The starting design was an antibody Fv, a heavy-chain and a light-chain variable domain, modelled against a tetratricopeptide repeat-containing protein from Roseateles. Nothing was measured: every structure and outcome described here came from computational prediction.

Target sequence: MPKFHSLLHSCCIVLAALTSTALHAAALEDAQALWASGKRDQAIQAAENALKTTPDDPRLRFTLGTMLMEQRQLERARVIFTSLIEDYPDLADPYNNLAVIHAARGEYEAARQSLTRALELQPDHAQAQENLGDVLMRLAQQAYERALKQPLGDDSALRLKLQRVSDLNNGKRPAS

Starting design: VH: EVQLVESGGGLVQPGGSLRLSCAASGFTEDWPSTHWVRQAPGKGLEWVASIFPWFDSIYYADSVKGRFTISADTSKNTAYLQMNSLRAEDTAVYYCARSYGPRGLDYWGQGTLVTVSS VL: DIQMTQSPSSLSASVGDRVTITCRASQSIGNYLAWYQQKPGKAPKLLIYSASRLASGVPSRFSGSRSGTDFTLTISSLQPEDFATYYCQQYFSKSWTFGQGTKVEIK

The predicted pose of the binder on its target:
């Protein structure tokens, strides 16, 4: 007989442990597969259900946070990444994603600070470096806009700088 | 239940190399990180290196950068510490430890002794 | 690196005593501090994390607190199994550091 009791519990002892344990161990992968297949609400629900069993798993928490960001549930995602930072202050990725949320809200100085922390932890974090570049360009645009509110003599060069940086920024967003 | 077992310690000459292993057993696939902490005889605890394989995060103490390499083989539930260019001050008991959830280093092995001596 | 200065380096106490151990960080680390107990020949055991949160299975006579960069481990009524060395550890930076330890000995 296989791992199951032959007559009365054909999968009972090992099937309960097999199916529960094997499916439990694959919960992150199941949520990611649902997401990849376009079943986004089901993927989020699967990740949330898995967290009831393993509430401390940083991989599952991070994955849920990214799914929520993609669904534009930014406050829920922010809470998750903030809690990850509280538990794992030495992981760079949650700071990068928190910066993306800040940037989506127009909070570019907060985004810059989060990206600075990510790069202190992981200087070769390519996504964080690109996101920092994008955020700095947004901060430069804001500084030029503020400079134009106090009219000086000829401001034509400043207006050109603002136009160029504004054109660049309209085609880019920080990535997660 | 989770159990961590270190191995690979021993006596080695200065300038030599050793590879330590940290084998995990009795746990599921939710092992997010491995950390090495050492303790010289009669001295306190010193952090050595950390790896978060899923996040591709690796950190080293300044005292071991460029000489030690931490790695993991998730298919074997094992982490490694490759120690090269060993010095007398590397003599210590080496513990592997795991950060489980948000709770600091909540699982530790029994340690393996490394002695660097002529 | 963030230095963790632990005091005292040793103390003698009797069963039933209240014991207080202090750890000071050289810069702000928020609540990212843990306390460990280590008995001779054994691996360390986690007592407190996040400055004040009790680890699973740790008796309630242990508590942790924070005031700025000063952290305190308190044992409210010392028991025979509490004679050990205690370490604080910050995990805010990518380079973790431990205090030098406090040995609690029987008087």
């Amino acid at each position: 007989m296989p791992k199951f009791h032959s007559l009365l519990h054909s999968c009972c002892i090992v099937l309960a442990a097999l199916t529960s344990t094997a499916l439990h161990a694959a919960a992150l992968e199941d949520a990611q597969a649902l997401w990849a297949s376009g079943k986004r609400d089901q993927a989020i629900q699967a990740a949330e259900n898995a967290l009831k069993t393993t509430p401390d798993d940083p991989r599952l928490r991070f994955t849920l946070g990214t799914m929520l960001m993609e669904q534009r549930q930014l406050e829920r995602a922010r809470v998750i990444f903030t809690s990850l930072i509280e538990d794992y202050p030495d992981l760079a990725d949650p700071y990068n994603n928190l910066a993306v949320i800040h940037a989506a809200r127009g909070e570019y100085e907060a985004a810059r600070q989060s990206l600075t922390r990510a790069l202190e932890l992981q200087p070769d974090h390519a996504q964080a470096q690109e996101n920092l570049g994008d955020v700095l360009m947004r901060l430069a645009q804001q500084a030029y806009e503020r400079a134009l509110k106090q009219p000086l003599g000829d401001d034509s060069a400043l207006r050109l700088k603002l136009q160029r940086v504004s054109d660049l920024n309209n085609g880019k967003r920080p990535a997660s | 239940e989770v159990q961590l077992v270190e191995s690979g310690g021993g006596l080695v000459q200065p300038g030599g190399s050793l590879r330590l292993s940290c084998a995990a057993s009795g746990f599921t696939e939710d092992w997010p990180s491995t950390h090495w902490v050492r303790q010289a005889p009669g001295k306190g605890l010193e952090w050595v290196a950390s790896i978060f394989p899923w996040f591709d995060s690796i950190y080293y103490a300044d005292s071991v950068k460029g000489r030690f390499t931490i790695s993991a083989d998730t298919s074997k539930n094992t982490a490694y510490l490759q120690m090269n260019s060993l010095r007398a001050e590397d003599t210590a008991v080496y513990y592997c430890a795991r950060s489980y959830g948000p709770r600091g280093l909540d699982y530790w092995g029994q340690g393996t002794l490394v002695t660097v001596s002529s | 690196d963030i230095q963790m200065t632990q005091s005292p380096s040793s103390l003698s106490a009797s069963v039933g005593d209240r014991v207080t151990i202090t750890c000071r960080a050289s810069q702000s680390i928020g609540n990212y501090l843990a306390w460990y107990q280590q008995k001779p020949g054994k691996a360390p055991k986690l007592l407190i994390y996040s400055a004040s949160r009790l680890a699973s299975g740790v008796p309630s006579r242990f508590s942790g607190s924070r005031s700025g960069t000063d952290f305190t481990l308190t044992i409210s009524s010392l028991q025979p199994e509490d004679f050990a060395t205690y370490y604080c550890q910050q995990y805010f930076s990518k380079s973790w550091t431990f205090g030098q330890g406090t040995k609690v000995e029987i008087k």

Residues are numbered sequentially along each chain, not by an antibody scheme. Heavy-chain Trp54 and Phe55, in CDR-H2, rested on the target helix bearing Arg59 and Phe62. Heavy-chain Phe52 lay on the target's loop residues Asp90 and Leu91, while CDR-H3 met its Asp56, Asp87 and Tyr88. The light chain covered target Glu86, Pro89, Arg117 and Leu121. Each variant was built on the best design so far, the incumbent, and compared with it.

Heavy-chain Phe52→Val + light-chain Tyr91→Trp sharply reduced predicted binding. Phe52 had covered target Asp90 and Leu91, and Tyr91 had lain against target Pro89. The variant could not be placed reliably, so its contacts were unknown. Valine may have been too short, or tryptophan too bulky.

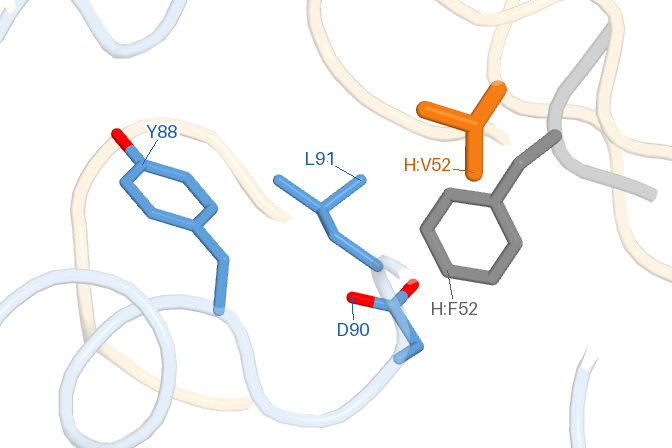
Heavy-chain Phe52→Val beside target Tyr88, Asp90 and Leu91, with the old side chain gray, the new one orange and target residues blue. In every panel, a dashed line is a polar contact in that particular model; only those that persist from model to model count as bonds in the text.

Heavy-chain Pro102→Lys + light-chain Ser93→Asp improved predicted binding, and this variant became the incumbent. Pro102 had packed against target Asp56 and Asp87; the lysine kept the Asp56 contact and made a backbone hydrogen bond to target Tyr88. Asp93, like the serine, only grazed target Asp90 and Arg117. A positive charge plausibly suited the acidic patch under CDR-H3, although heavy-chain Arg103 lost its salt bridge to target Asp56.

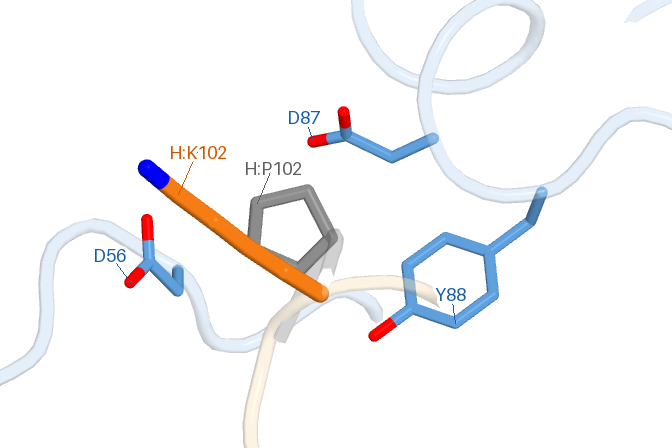
Heavy-chain Pro102→Lys with target Asp56, Asp87 and Tyr88.

With heavy-chain Thr28→Pro + Trp54→Phe, predicted affinity was higher, and both mutations were carried forward. Position 28, in CDR-H1, brushed the target before and after. Phe54 sat on target Arg59 and Phe62, just as tryptophan had. The contacts did not explain the gain, though they showed that a smaller ring could serve there.

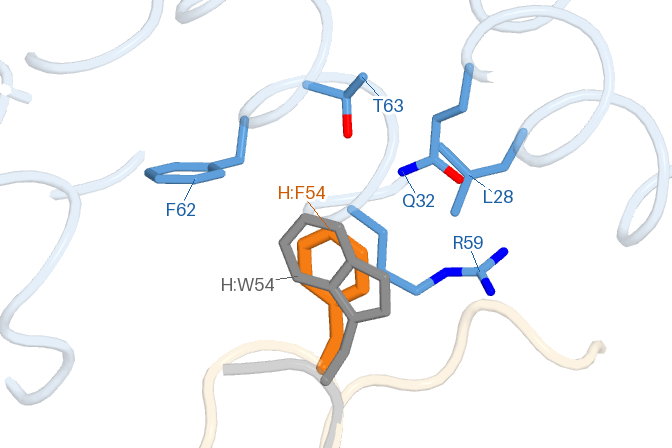
Heavy-chain Trp54→Phe with target Leu28, Gln32, Arg59, Phe62 and Thr63.

Light-chain Tyr32→Leu + Lys94→Asn gave much lower predicted affinity. Tyr32, in CDR-L1, had rested on target Glu86 and Pro89. Lys94 had lain along target Leu121 and hydrogen-bonded to the backbone of target Glu120. No dependable pose emerged; losing either the tyrosine or the lysine's reach could have been responsible.

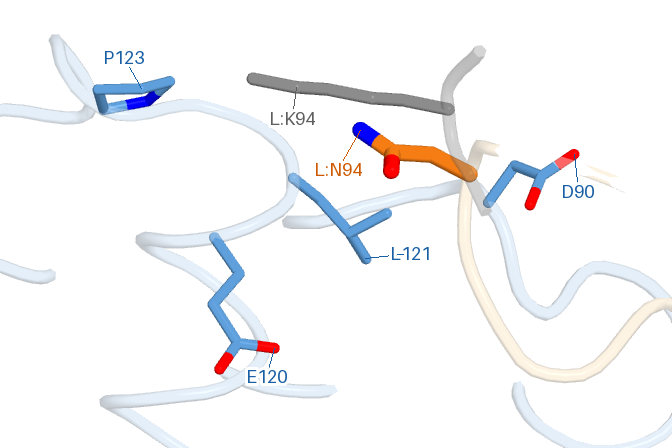
Light-chain Lys94→Asn with target Asp90, Glu120, Leu121 and Pro123.

After heavy-chain Phe55→Tyr + light-chain Tyr32→Phe, predicted binding was greatly reduced. The model could not settle on a complex, although the changes only added one hydroxyl and removed another. Phe55 had nestled among target Pro58, Phe62 and Leu91, nonpolar surroundings where a hydroxyl might find no partner. Tyr32's hydroxyl, beside target Glu86, might also have mattered.

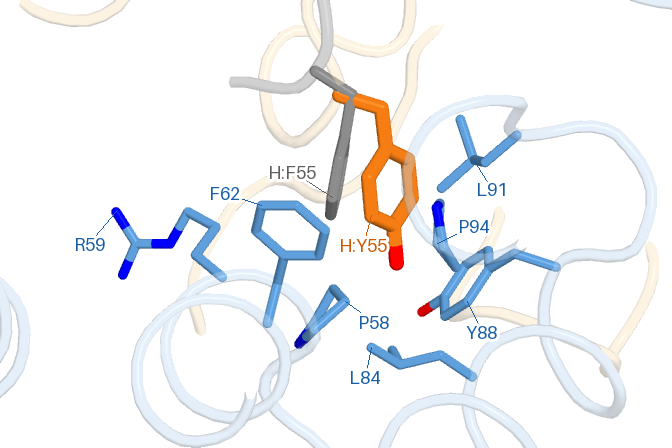
Heavy-chain Phe55→Tyr, laid onto the earlier design's pose, with target Pro58, Arg59, Phe62, Leu84, Tyr88, Leu91 and Pro94.

Heavy-chain Phe54→Val + Tyr100→Arg lowered predicted affinity steeply. Tyr100 had made only slight contact with target Asp56, Asp57 and Tyr88, whereas Phe54 had packed on target Arg59 and Phe62. The pose was uncertain, but losing that ring seemed the likelier cause, since valine offers no flat face to either residue.

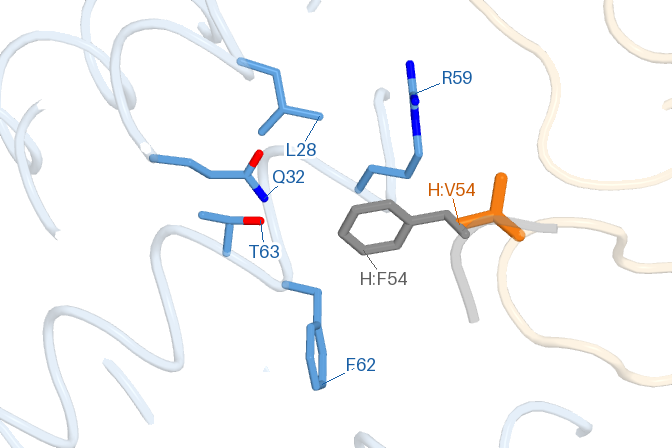
Heavy-chain Phe54→Val with target Leu28, Gln32, Arg59, Phe62 and Thr63.

For heavy-chain Phe54→Ile + light-chain Phe92→Ile, predicted affinity was far lower. Each mutation replaced a ring lying against an arginine, target Arg59 and Arg117 respectively, and no reliable placement was found. Aromatic faces can stack on arginine's flat, charged end, an interaction that isoleucine cannot reproduce and that may have mattered at either site.

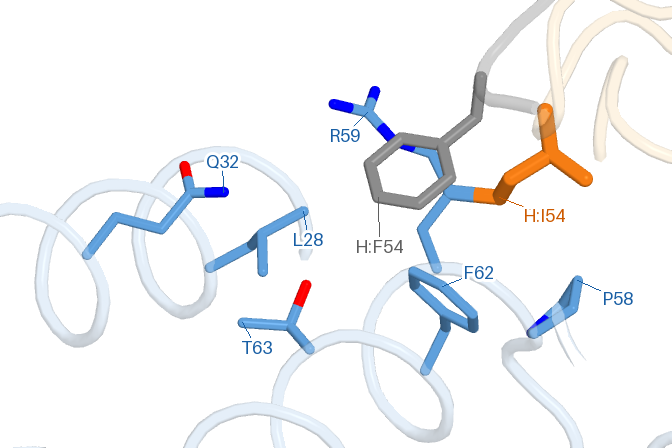
Heavy-chain Phe54→Ile with target Leu28, Gln32, Pro58, Arg59, Phe62 and Thr63.

Heavy-chain Ser57→Val + Tyr59→Phe reduced predicted binding by a wide margin. Ser57 had hydrogen-bonded to target Gln122, and Tyr59 to the backbone of target Asp90. In the variant, Val57 packed on target Leu91 and Phe59 on target Asp90, but both hydrogen bonds were gone. Nonpolar contact apparently made a poor substitute for these hydroxyls.

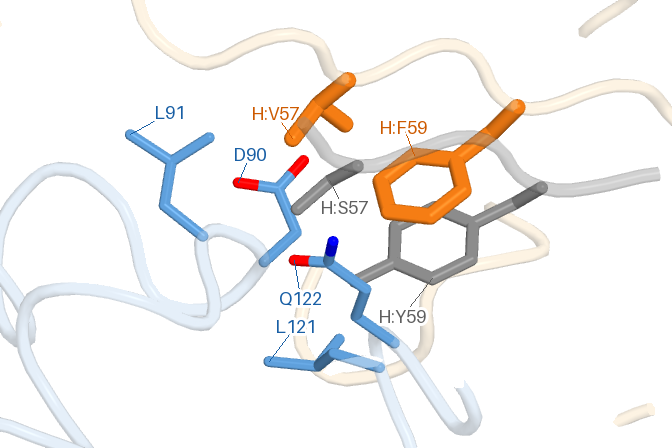
Heavy-chain Tyr59→Phe + Ser57→Val with target Asp90, Leu91, Leu121 and Gln122.

Heavy-chain Phe55→Asp + Lys102→Met left predicted binding severely reduced. In the incumbent, Lys102 only skimmed target Asp87, while Phe55 covered target Pro58, Phe62 and Leu91. The new pose was unresolved. A carboxylate in that hydrophobic patch, near target Asp93, was probably costly, and removing a positive charge from CDR-H3 may have compounded the loss.

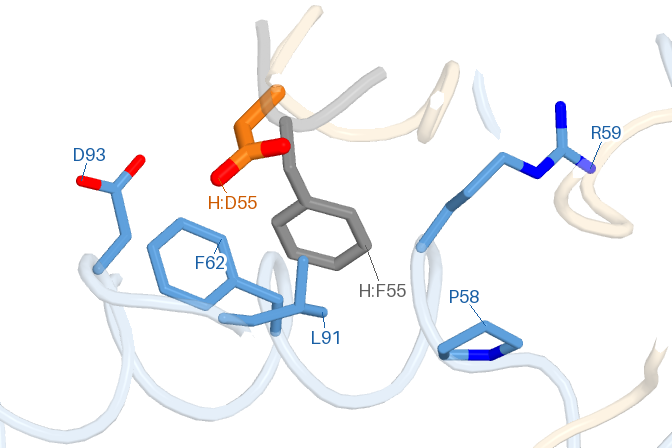
Heavy-chain Phe55→Asp, laid onto the earlier design's pose, with target Pro58, Arg59, Phe62, Leu91 and Asp93.

With heavy-chain Ser57→Pro + Arg103→His, predicted affinity was much lower. Ser57 had supplied the hydrogen bond to target Gln122, and Arg103 had lain against target Asp87 and Tyr88. No trustworthy complex was obtained. Proline lacks the hydroxyl and may have distorted CDR-H2, while histidine is shorter than arginine and mostly uncharged.

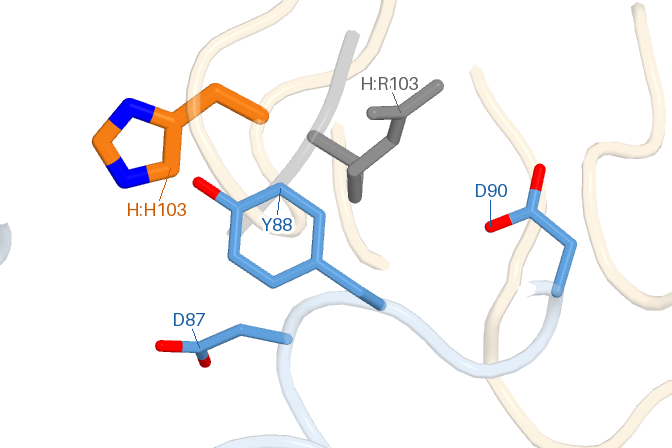
Heavy-chain Arg103→His, laid onto the earlier design's pose, with target Asp87, Tyr88 and Asp90.

Heavy-chain Glu29→Lys + light-chain Trp96→Arg gave higher predicted affinity, making this variant the incumbent. Position 29 stayed at the fringe, near target Arg59. At position 96, a hydrogen bond to target Asp90 became a salt bridge, the likeliest source of the gain, although it was not tested alone. Elsewhere, heavy-chain Phe52 gained packing on target Asp90, and heavy-chain Lys102 on target Glu86 and Asp87, while heavy-chain Arg103 stopped packing on target Asp87 and Tyr88.

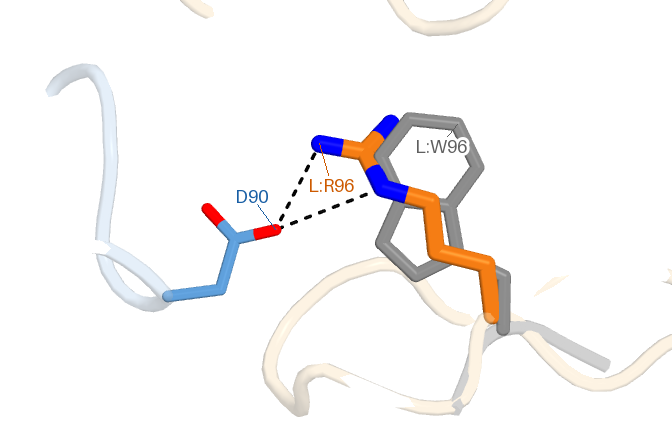
Light-chain Trp96→Arg with target Asp90.

Heavy-chain Pro32→Ala + Phe55→Tyr strongly reduced predicted binding. Pro32 had sat against target Pro58 and Tyr88, next to the patch held by Phe55, and the variant had no convincing pose. Tyr55 had now accompanied large losses with different partner mutations, which strengthened the suspicion that its hydroxyl was unwelcome.

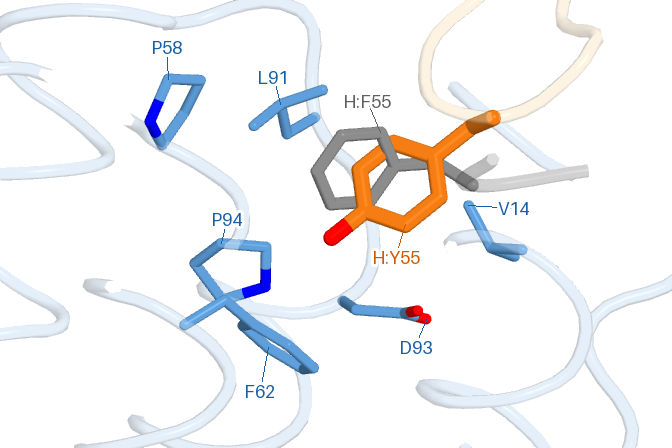
Heavy-chain Phe55→Tyr with target Val14, Pro58, Phe62, Leu91, Asp93 and Pro94.

Light-chain Tyr91→Phe + Phe92→Trp left predicted binding essentially unchanged, and the incumbent stayed. Position 91 touched target Pro89 only lightly with either ring. Trp92 preserved the packing on target Pro89 and Arg117, along with the backbone hydrogen bond to Arg117. These CDR-L3 positions seemed to tolerate this exchange of aromatics.

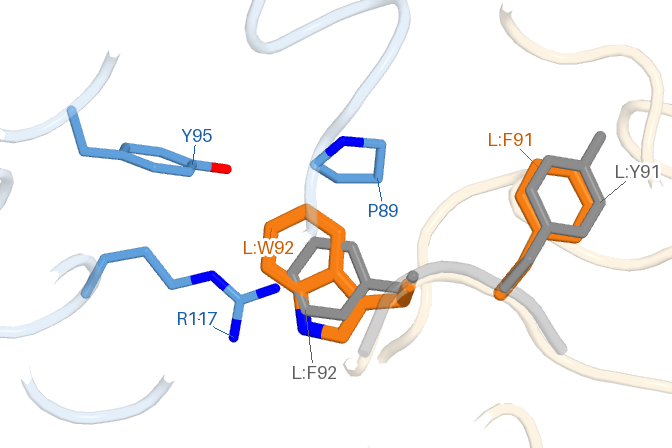
Light-chain Phe92→Trp + Tyr91→Phe with target Pro89, Tyr95 and Arg117.

For heavy-chain Phe55→Met + light-chain Arg96→Lys, predicted affinity was lower. Lys96 kept the salt bridge to target Asp90. Met55 still reached target Phe62 and Leu91 but lost Pro58, suggesting that a flexible chain filled the patch less well than a ring. Other contacts also lapsed: heavy-chain Asp30 with target Asp57, heavy-chain Lys102 with target Glu86, and light-chain Lys94's hydrogen bond to the target Leu121 backbone.

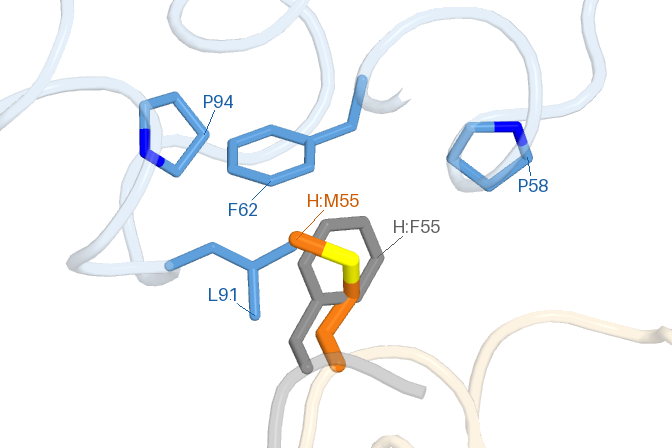
Heavy-chain Phe55→Met with target Pro58, Phe62, Leu91 and Pro94.

Heavy-chain Phe54→Leu + Tyr59→Phe markedly reduced predicted binding. The variant lacked both the ring on target Arg59 and Phe62 and the hydroxyl bonded to the target Asp90 backbone, and it could not be positioned with confidence. Both kinds of change had accompanied earlier losses, so either could have contributed.

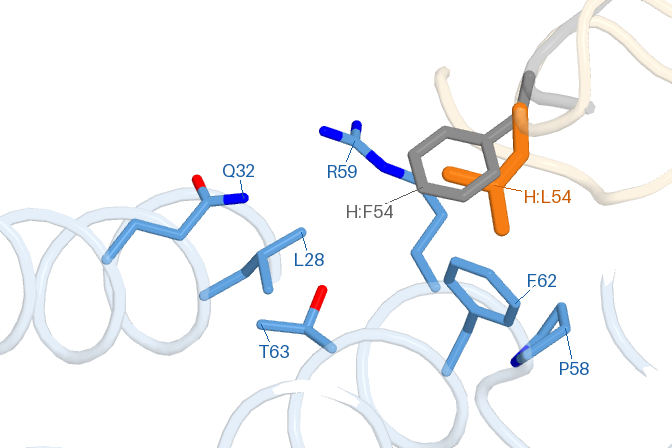
Heavy-chain Phe54→Leu with target Leu28, Gln32, Pro58, Arg59, Phe62 and Thr63.

The best design overall carried heavy-chain Thr28→Pro + Glu29→Lys + Trp54→Phe + Pro102→Lys and light-chain Ser93→Asp + Trp96→Arg. Its predicted affinity was far higher than that of the starting design, and its interface was modelled with confidence. In it, light-chain Asp93 formed a salt bridge with target Arg117, though heavy-chain Asp30 sat close to the like charge of target Asp57.

Final design: VH: EVQLVESGGGLVQPGGSLRLSCAASGFPKDWPSTHWVRQAPGKGLEWVASIFPFFDSIYYADSVKGRFTISADTSKNTAYLQMNSLRAEDTAVYYCARSYGKRGLDYWGQGTLVTVSS VL: DIQMTQSPSSLSASVGDRVTITCRASQSIGNYLAWYQQKPGKAPKLLIYSASRLASGVPSRFSGSRSGTDFTLTISSLQPEDFATYYCQQYFDKSRTFGQGTKVEIK

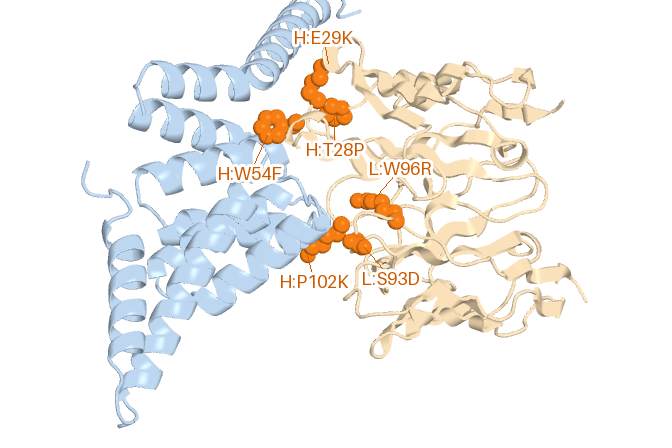
The whole final complex, with the target pale blue, the binder pale orange and side chains that differ from the start as orange spheres.

Because mutations came in pairs, preferences at single positions remained inferences. The predictions favored an aromatic ring at heavy-chain 54, against target Arg59 and Phe62, and phenylalanine at heavy-chain 55, among target Pro58, Phe62 and Leu91. Around target Asp90 they favored heavy-chain Phe52, the hydroxyl of heavy-chain Tyr59 and a positive charge at light-chain 96. Heavy-chain Ser57 suited target Gln122, and heavy-chain Lys102 the acidic Glu86 and Asp87. Along the target's Pro89, Arg117 and Leu121, the favored light chain kept Tyr32, an aromatic at 92 and Lys94. On the heavy chain, the predictions argued against aliphatic residues at 54, polar or charged groups at 55, and removing the hydroxyls at 57 and 59.